Redesigning an antibody Fv against an archaeal transcriptional regulator

The target is a transcriptional regulator from a Desulfurococcaceae archaeon, possibly just one domain of it. The site is mostly helical and mixes charged side chains with hydrophobic and aromatic ones. All structures and effects on binding described here are computer predictions, and none is measured.

Target sequence: MSSLSPLQCEKFTRELMPALRAALAITMVREYGLSVYRTAKLLDIAPAAVSNYLAERRSNKKLVRKLLEDKKYAIYVKEYSMKIIRNEIRVDEVMCFFCKLFYE

Starting Fv: VH: QVQLQQSGPELVKPGASVKMSCKASGYTFTDYSIGWVKQRTGQGLEWIGEIGILLNVTYYNEKFKDKATLTADKSSNTAYMQLSSLTSEDSAVYFCARGLGFYTEKNDYWGQGTTVTVSS VL: DIELTQSPASLSASVGETVTITCRASGNINDRLAWYQQKQGKSPQLLVYKASSLADGVPSRFSGSGSGTQYSLKINSLQPEDFGSYYCQHRYGISPATFGGGTKLEIK

Here is the predicted structure of the unmutated complex.
């Protein structure tokens, strides 16, 4: 089912993970109305990173837009964002899922 | 051609439960959510809740949290709503509507409605 | 929780007139607002989403506008088929989505 290890998910670290963090952060702030500070704590990143994502800095804009707008990915981003907010899943587990979705 | 086909009318007694269905066709069921809306005769629309099909993520209006239970069966492309402890206030038409994840305020396709009549 | 106040509650107008219905949110909803039309005995139908985006197949005489807490639906050159009820809806934040109270549009 989910057969990927955390190590296998790290294969996409340069390309996918920053875009995923940006997409999740944007969703938490702009869709769910969370503060920058709360979002940063949930995603285990600095508040400045969240602010940069919202300003479309330090991220692959094309990939972030794909994650937010392509229905194949957008529903996962939305639902996983809520599961993270509710403490039903950790952000690192979500990253491993997206690794599988993108590269398998 | 997206279609949401709802189950037929229900006549039930106070205190009972009812479970209604919303069968989706014409699209990939797990790519969308299903929202549920109540409308009493001559009254406005009330949002009950929504279920994200892919991960079974439910969202409830607090007013309905103890009244409604939303479930889905991916294999039959069907969403369900169960209403419990029925009273005359539950007599209404209940609609299902398709929602798109990021744009949850966009319910572009609606079922025909299921009429529930609670009679003593 | 964010509440929507829709006004007017009812409206009488003649064919050919232009009408405007308003929806006020108790807090910023970041343009996450939709408008629906419901004809008597029918299911609601989406008119506008994201405050101002027109849904497929909706005539261009309908337009949505607004931002923050104030939103409007405008119907130019009212047609006989436009009579019915209109509802705004938001789905912003973790709070439950809500509908406005509705506006019944009747022929004068």
């Amino acid at each position: 089912m989910s057969s990927l290890s955390p190590l296998q998910c790290e294969k996409f670290t340069r390309e996918l993970m920053p875009a995923l963090r940006a997409a999740l952060a944007i969703t938490m702030v702009r869709e769910y109305g969370l503060s920058v500070y709360r979002t940063a704590k949930l995603l285990d990143i600095a508040p400045a990173a969240v602010s940069n994502y919202l300003a479309e800095r330090r991220s692959n804009k094309k990939l972030v837009r794909k994650l937010l707008e392509d229905k194949k990915y957008a529903i996962y981003v939305k639902e996983y964002s809520m599961k993270i907010i509710r403490n039903e899943i950790r952000v690192d587990e979500v990253m491993c899922f997206f690794c599988k979705l993108f590269y398998e | 051609q997206v279609q949401l086909q709802q189950s037929g009318p229900e006549l039930v007694k106070p205190g009972a439960s009812v479970k209604m269905s919303c069968k989706a066709s014409g699209y990939t069921f797990t790519d969308y959510s299903i929202g549920w809306v109540k409308q009493r005769t001559g009254q406005g629309l009330e949002w009950i809740g929504e279920i994200g099909i892919l991960l079974n993520v439910t969202y409830y209006n607090e007013k309905f949290k103890d009244k409604a239970t939303l479930t889905a069966d991916k294999s039959s492309n069907t969403a369900y709503m169960q209403l419990s402890s029925l009273t005359s206030e539950d007599s209404a038409v209940y609609f299902c509507a398709r929602g798109l994840g990021f744009y949850t305020e966009k319910n572009d396709y609606w079922g025909q409605g299921t009429t529930v009549t609670v009679s003593s | 929780d964010i509440e929507l106040t829709q006004s007017p509650a009812s409206l009488s107008a003649s064919v050919g007139e232009t009408v405007t219905i308003t929806c006020r949110a108790s807090g910023n909803i970041n343009d996450r607002l939709a408008w629906y039309q419901q004809k008597q005995g029918k299911s609601p139908q989406l008119l506008v989403y994201k405050a101002s985006s027109l849904a497929d197949g909706v005539p261009s005489r309908f337009s949505g506008s607004g931002s923050g807490t104030q939103y409007s639906l405008k119907i130019n050159s009212l047609q006989p088929e436009d009579f019915g009820s209109y509802y705004c809806q938001h789905r912003y934040g973790i709070s439950p989505a809500t509908f406005g109270g509705g506006t019944k549009l009747e022929i004068k």

Residues are numbered sequentially along each chain, without an antibody numbering scheme. One part of the site runs from Val29 through the loop residues Gly33 and Leu34 to Arg38. The other is a helical face from Lys71 to Arg86. Initially, light-chain CDR-L1 and CDR-L3 mainly meet the first part, and heavy-chain CDR-H1 and CDR-H2 the second. Each variant is built from and compared with the parent sequence, meaning the best design so far.

Scoring of light-chain G93N against the target places it below the parent sequence. Gly93, in CDR-L3, makes a backbone-to-backbone hydrogen bond with target Glu31, whereas the variant has no reliable modelled placement. Glycine may permit a close approach that asparagine hinders.

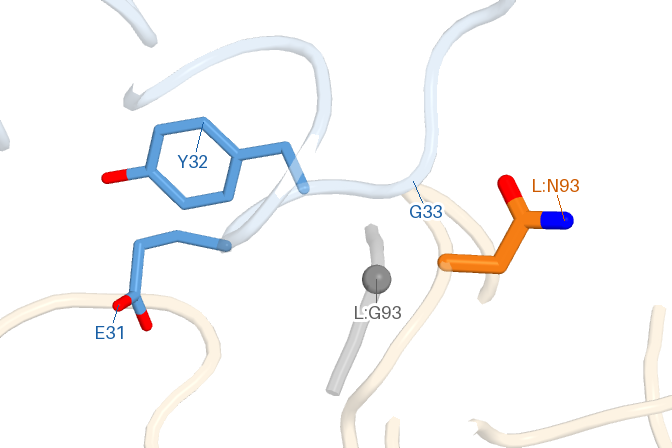
Light-chain G93N near target Glu31, Tyr32 and Gly33, with the old side chain gray, the new one orange and target residues blue. Here and below, any dashes link polar atoms that lie close in one sampled model; a bond that most other predictions lack is treated as absent in the text.

With heavy-chain E50I, the binder is predicted to underperform the parent sequence. Glu50, in CDR-H2, only grazes target Lys78, yet without it the complex becomes uncertain. Isoleucine may forfeit a useful attraction to that positive charge.

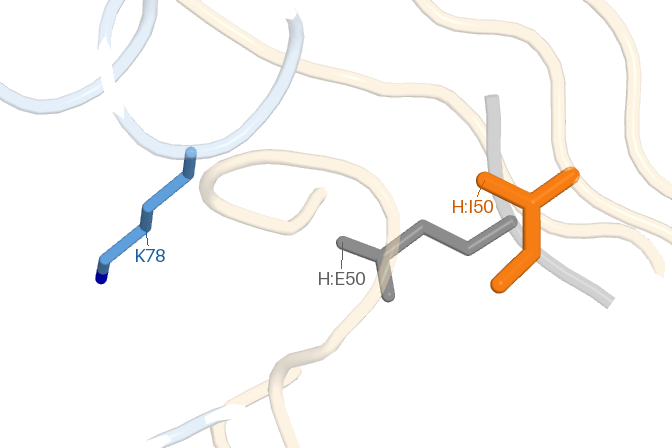
Heavy-chain E50I beside target Lys78.

After heavy-chain L54F, the binder is expected to hold the target more loosely than the parent sequence does. Leu54, in CDR-H2, rests against target Tyr76, but phenylalanine yields no dependable arrangement. Its rigid ring may be too bulky here.

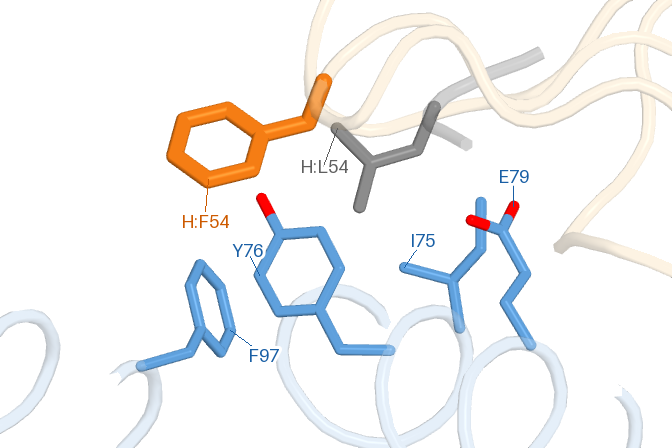
Heavy-chain L54F with target Ile75, Tyr76, Glu79 and Phe97.

Light-chain Y92W is predicted to weaken binding. Tyr92, in CDR-L3, lies against target Arg30, Glu31 and Gly33. With tryptophan the model cannot settle on a complex, perhaps because the larger ring fits this helix end poorly.

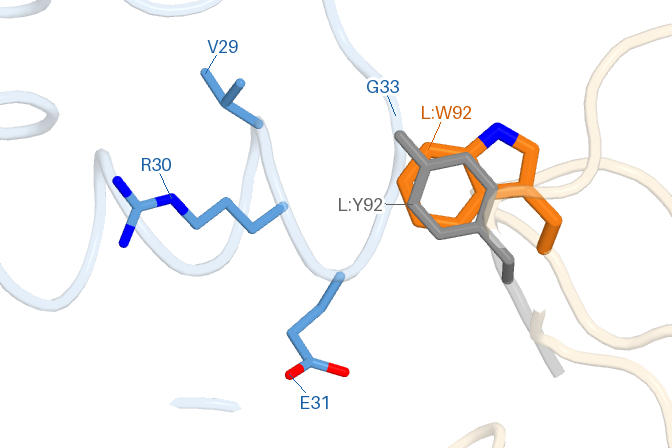
Light-chain Y92W with target Val29, Arg30, Glu31 and Gly33.

Scoring places the combination of heavy-chain L54V and L55S below the parent sequence. Alongside Leu54, Leu55 covers target Glu79, Tyr80 and Lys83, and its backbone hydrogen-bonds to Glu79. Both side chains shrink and the placement becomes unreliable, but this variant cannot tell us which is responsible.

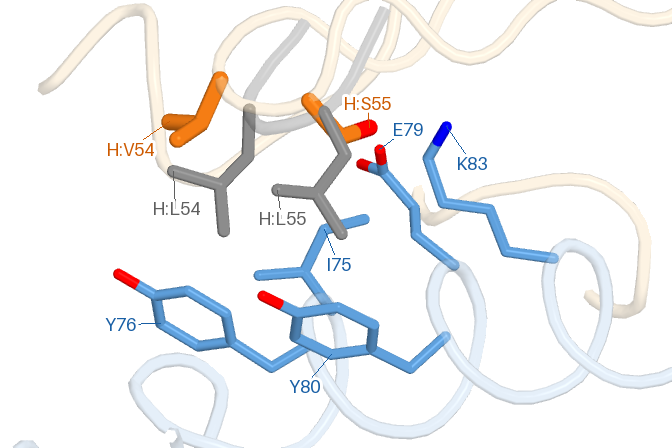
Heavy-chain L54V and L55S, overlaid on the earlier design's pose, near target Tyr76, Glu79, Tyr80 and Lys83.

With heavy-chain L54V alone, the binder is predicted to outperform the parent sequence by a wide margin. Valine keeps the contact with target Tyr76 and adds Ile75. Heavy-chain Leu55 now reaches Tyr76 too, and heavy-chain Tyr59 packs against target Tyr32. The shorter side chain plausibly lets the loop sit closer to the helix, and the result points to L55S as the liability in the previous pair. This variant becomes the parent sequence.

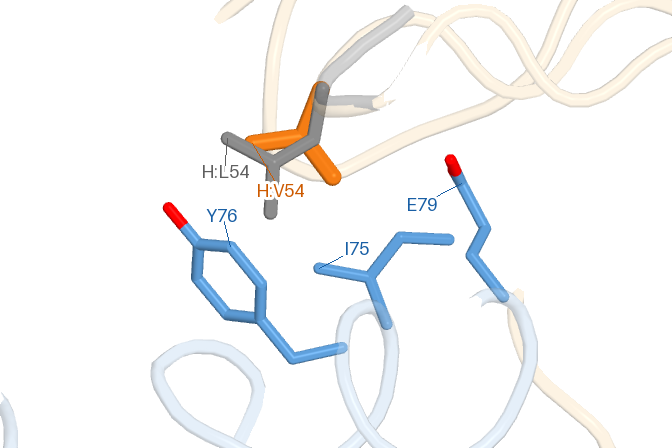
Heavy-chain L54V with target Ile75, Tyr76 and Glu79.

After heavy-chain L55R, the modelled hold is far looser than that of the parent sequence. Leu55 spans target Tyr76, Glu79, Tyr80 and Lys83, while arginine gives no credible placement. As with serine, the likely problem is lost hydrophobic packing, here perhaps compounded by repulsion from Lys83.

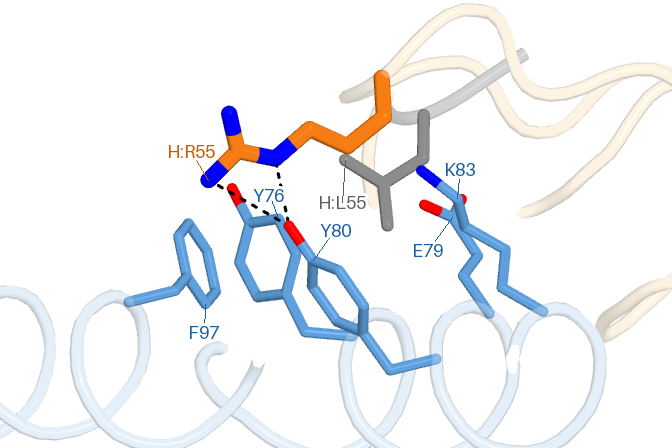
Heavy-chain L55R with target Tyr76, Glu79, Tyr80 and Lys83.

Heavy-chain F102L together with light-chain Y92L is predicted to weaken binding. Phe102, in CDR-H3, contacts target Thr27, Glu31, Tyr32 and Lys78, of which leucine keeps only Glu31. Light-chain Leu92 merely brushes Glu31, and the hydrogen bonds from light-chain Asn30 and Gly93 disappear. A new backbone hydrogen bond from heavy-chain Ile53 to target Glu79 apparently cannot compensate. Either lost ring could be responsible.

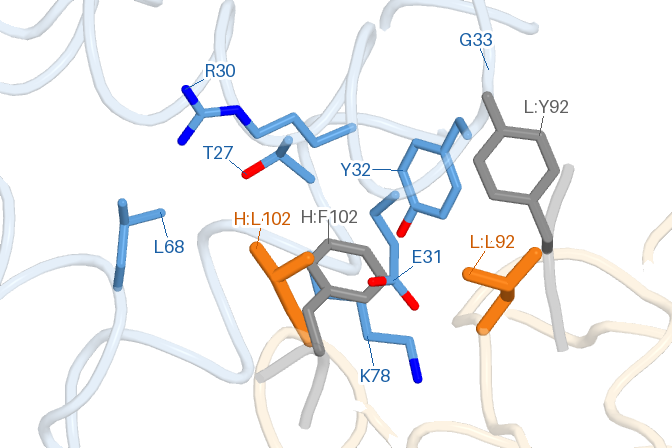
Heavy-chain F102L and light-chain Y92L around target Thr27, Arg30, Glu31, Tyr32, Gly33 and Lys78.

Scoring puts heavy-chain D31L about level with the parent sequence, which is kept. Asp31, in CDR-H1, hardly meets target Lys71 and Ile75, whereas leucine lies along Lys71 and Lys72. Gains may be offset by losses elsewhere, including a salt bridge that heavy-chain Glu50 makes with target Lys78 in the parent sequence.

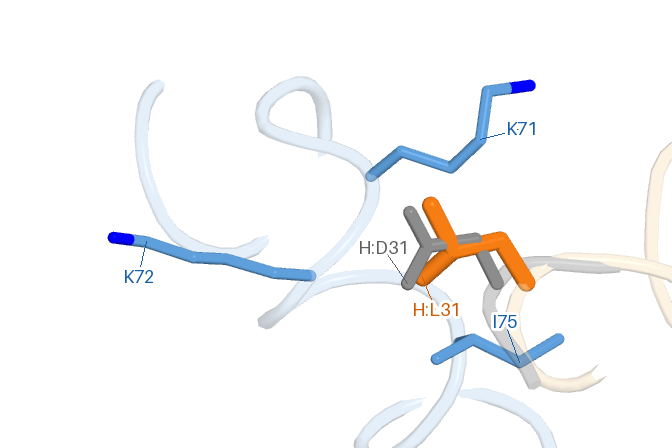
Heavy-chain D31L with target Lys71, Lys72 and Ile75.

With heavy-chain F102R, the binder is predicted to fall far short of the parent sequence. The phenylalanine ring bridges both parts of the site, and with arginine no convincing complex emerges. Despite the nearby target Glu31, this position seems to suit a broad nonpolar surface better than a positive charge.

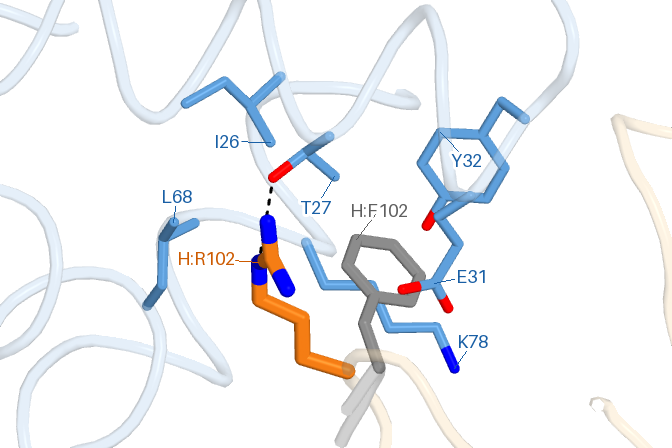
Heavy-chain F102R with target Thr27, Glu31, Tyr32 and Lys78.

After heavy-chain G52A, the binder is expected to grip more loosely than the parent sequence. Gly52, in CDR-H2, just skims target Glu79, and alanine presses against it. However, heavy-chain Glu50 loses its salt bridge, and heavy-chain Tyr59 and Phe102 lose target Tyr32 and Thr27 respectively. Even one methyl group may nudge the interface out of position.

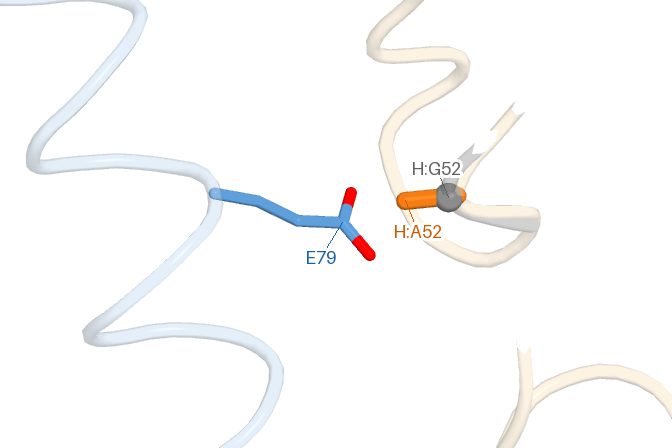
Heavy-chain G52A beside target Glu79.

Heavy-chain L100D is predicted to strengthen binding and is carried forward. Leu100, in CDR-H3, has only a marginal contact with target Lys78, and aspartate an equally marginal one with Lys71, while heavy-chain Phe102 loses target Thr27. These contacts do not explain the gain, though a negative charge near the lysines may help.

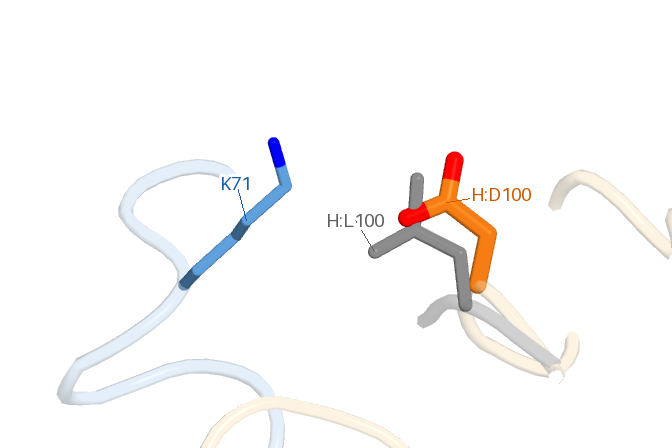
Heavy-chain L100D beside target Lys71.

Scoring ranks light-chain R32I with light-chain Y92T below the parent sequence. Arg32, in CDR-L1, forms a salt bridge with target Glu31, while isoleucine makes no lasting contact. Threonine gives up the contact of Tyr92 with target Gly33 and scarcely reaches Glu31. Packing on target Met82 also recedes. The costs of the lost charge and the lost ring cannot be separated.

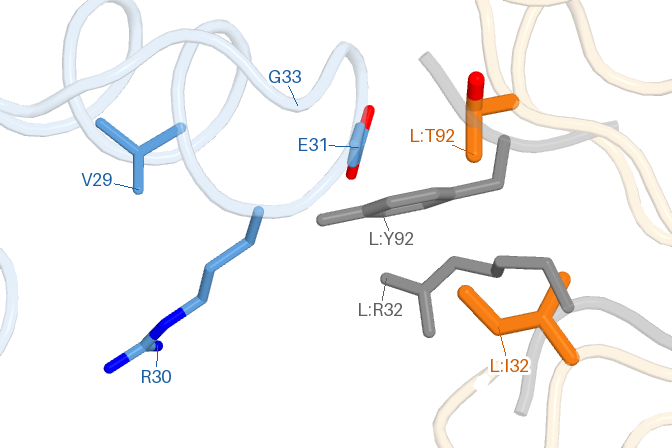
Light-chain R32I and Y92T near target Arg30, Glu31 and Gly33.

With heavy-chain V57R, the binder is predicted to do far worse than the parent sequence. Val57, in CDR-H2, nestles against target Glu79, Met82 and Lys83, and the variant cannot be placed with confidence. A long positive side chain probably fits badly so near target Lys83 and Arg86.

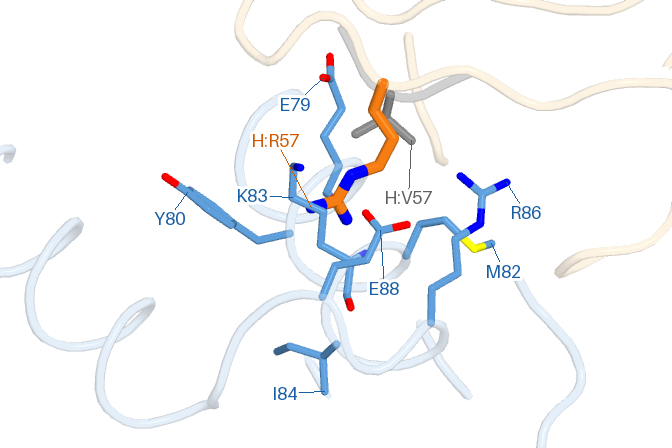
Heavy-chain V57R, overlaid on the earlier design's pose, near target Glu79, Met82, Lys83 and Arg86.

After heavy-chain T104S and light-chain I94L, the binder is expected to hold more tightly than the parent sequence, and both replacements are kept. Neither residue at CDR-H3 position 104 touches the target consistently. In CDR-L3, Leu94 retains isoleucine's backbone hydrogen bond with target Tyr32 and its packing on Tyr32 and Met82, and also reaches Leu34. Heavy-chain Phe102 takes over from heavy-chain Tyr59 at Met82, and the backbone of heavy-chain Asp31 hydrogen-bonds to target Lys71. Better filling of the hydrophobic patch is plausible, but neither replacement is tested alone.

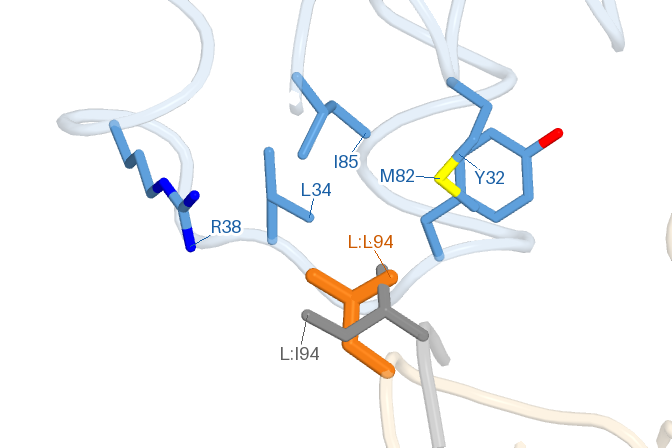
Light-chain I94L with target Tyr32, Leu34, Arg38, Met82 and Ile85.

Heavy-chain G101Q is predicted to weaken binding. Gly101, in CDR-H3, lightly touches target Lys71, Ile75 and Lys78. Glutamine packs against Ile75 and makes a backbone hydrogen bond to Lys78, but the hydrogen bond of heavy-chain Asp31 disappears, and heavy-chain Tyr32 and Phe102 lose target Lys71 and Glu79 respectively. As at position 52, an added side chain seems to displace its neighbours.

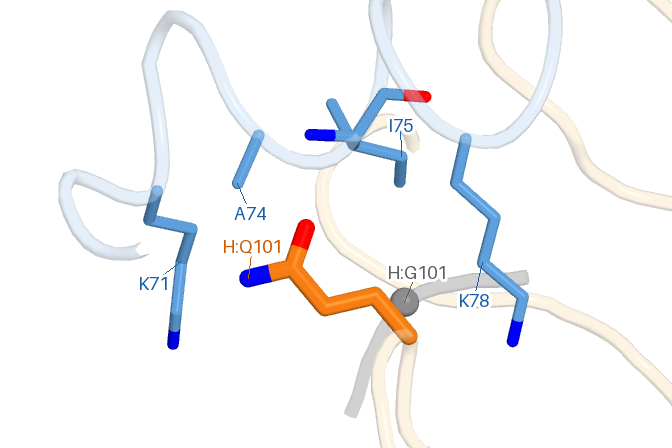
Heavy-chain G101Q with target Lys71, Ala74, Ile75 and Lys78.

Scoring leaves heavy-chain Y103I with light-chain S95Q roughly level with the parent sequence, so neither is adopted. Tyr103, in CDR-H3, covers target Glu31 and Tyr32, and isoleucine retains only Tyr32. Light-chain position 95 has no persistent contact either way. Heavy-chain Asp100 trades a salt bridge with target Lys71, now present in the parent sequence, for a backbone hydrogen bond, and light-chain Asn30 and Arg32 lose contacts. Why these losses cost so little is unclear.

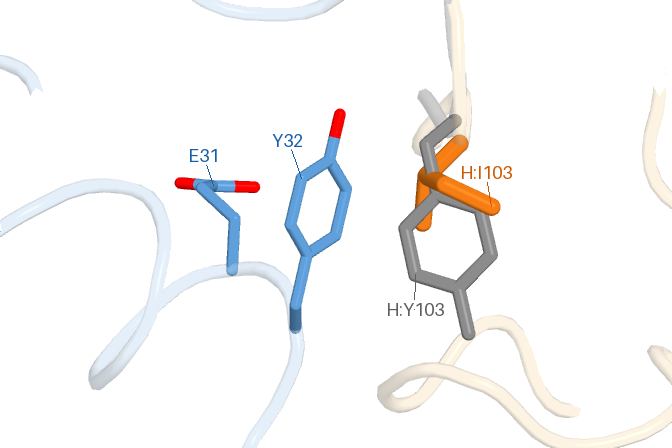
Heavy-chain Y103I with target Glu31 and Tyr32.

The best design overall carries heavy-chain L54V, L100D and T104S and light-chain I94L. It has a confidently modelled interface and is predicted to bind far better than the starting Fv.

Final Fv: VH: QVQLQQSGPELVKPGASVKMSCKASGYTFTDYSIGWVKQRTGQGLEWIGEIGIVLNVTYYNEKFKDKATLTADKSSNTAYMQLSSLTSEDSAVYFCARGDGFYSEKNDYWGQGTTVTVSS VL: DIELTQSPASLSASVGETVTITCRASGNINDRLAWYQQKQGKSPQLLVYKASSLADGVPSRFSGSGSGTQYSLKINSLQPEDFGSYYCQHRYGLSPATFGGGTKLEIK

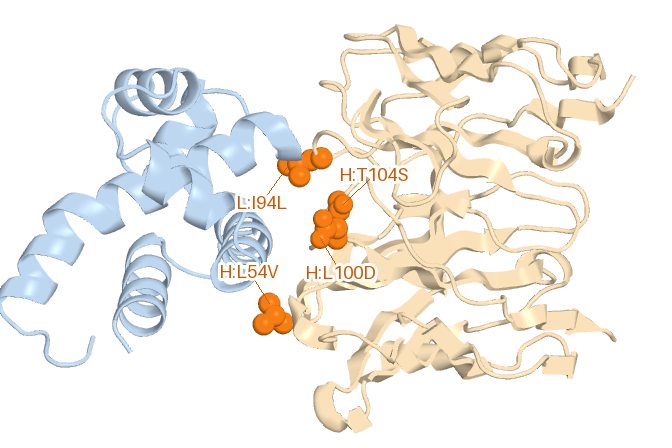
The final complex, with the target pale blue, the binder pale orange and side chains that differ from the start as orange spheres.

Along the target's helical face from Ile75 to Lys83, the predictions favor aliphatic side chains of the right size: heavy-chain Val54, Leu55 and Val57. They favor acidic heavy-chain Glu50 and Asp100 near target Lys78 and Lys71, an aromatic ring at heavy-chain position 102, and glycine at heavy-chain positions 52 and 101.

Around target Arg30 to Leu34, they favor light-chain Tyr92, Gly93 and an aliphatic residue at 94, with backbone hydrogen bonds to target Glu31 and Tyr32. Light-chain Arg32 is worth retaining, although it is only tested in a pair. The predictions argue against arginine at heavy-chain positions 55, 57 and 102, larger rings at heavy-chain 54 or light-chain 92, and replacing any of these three glycines merely to add a contact.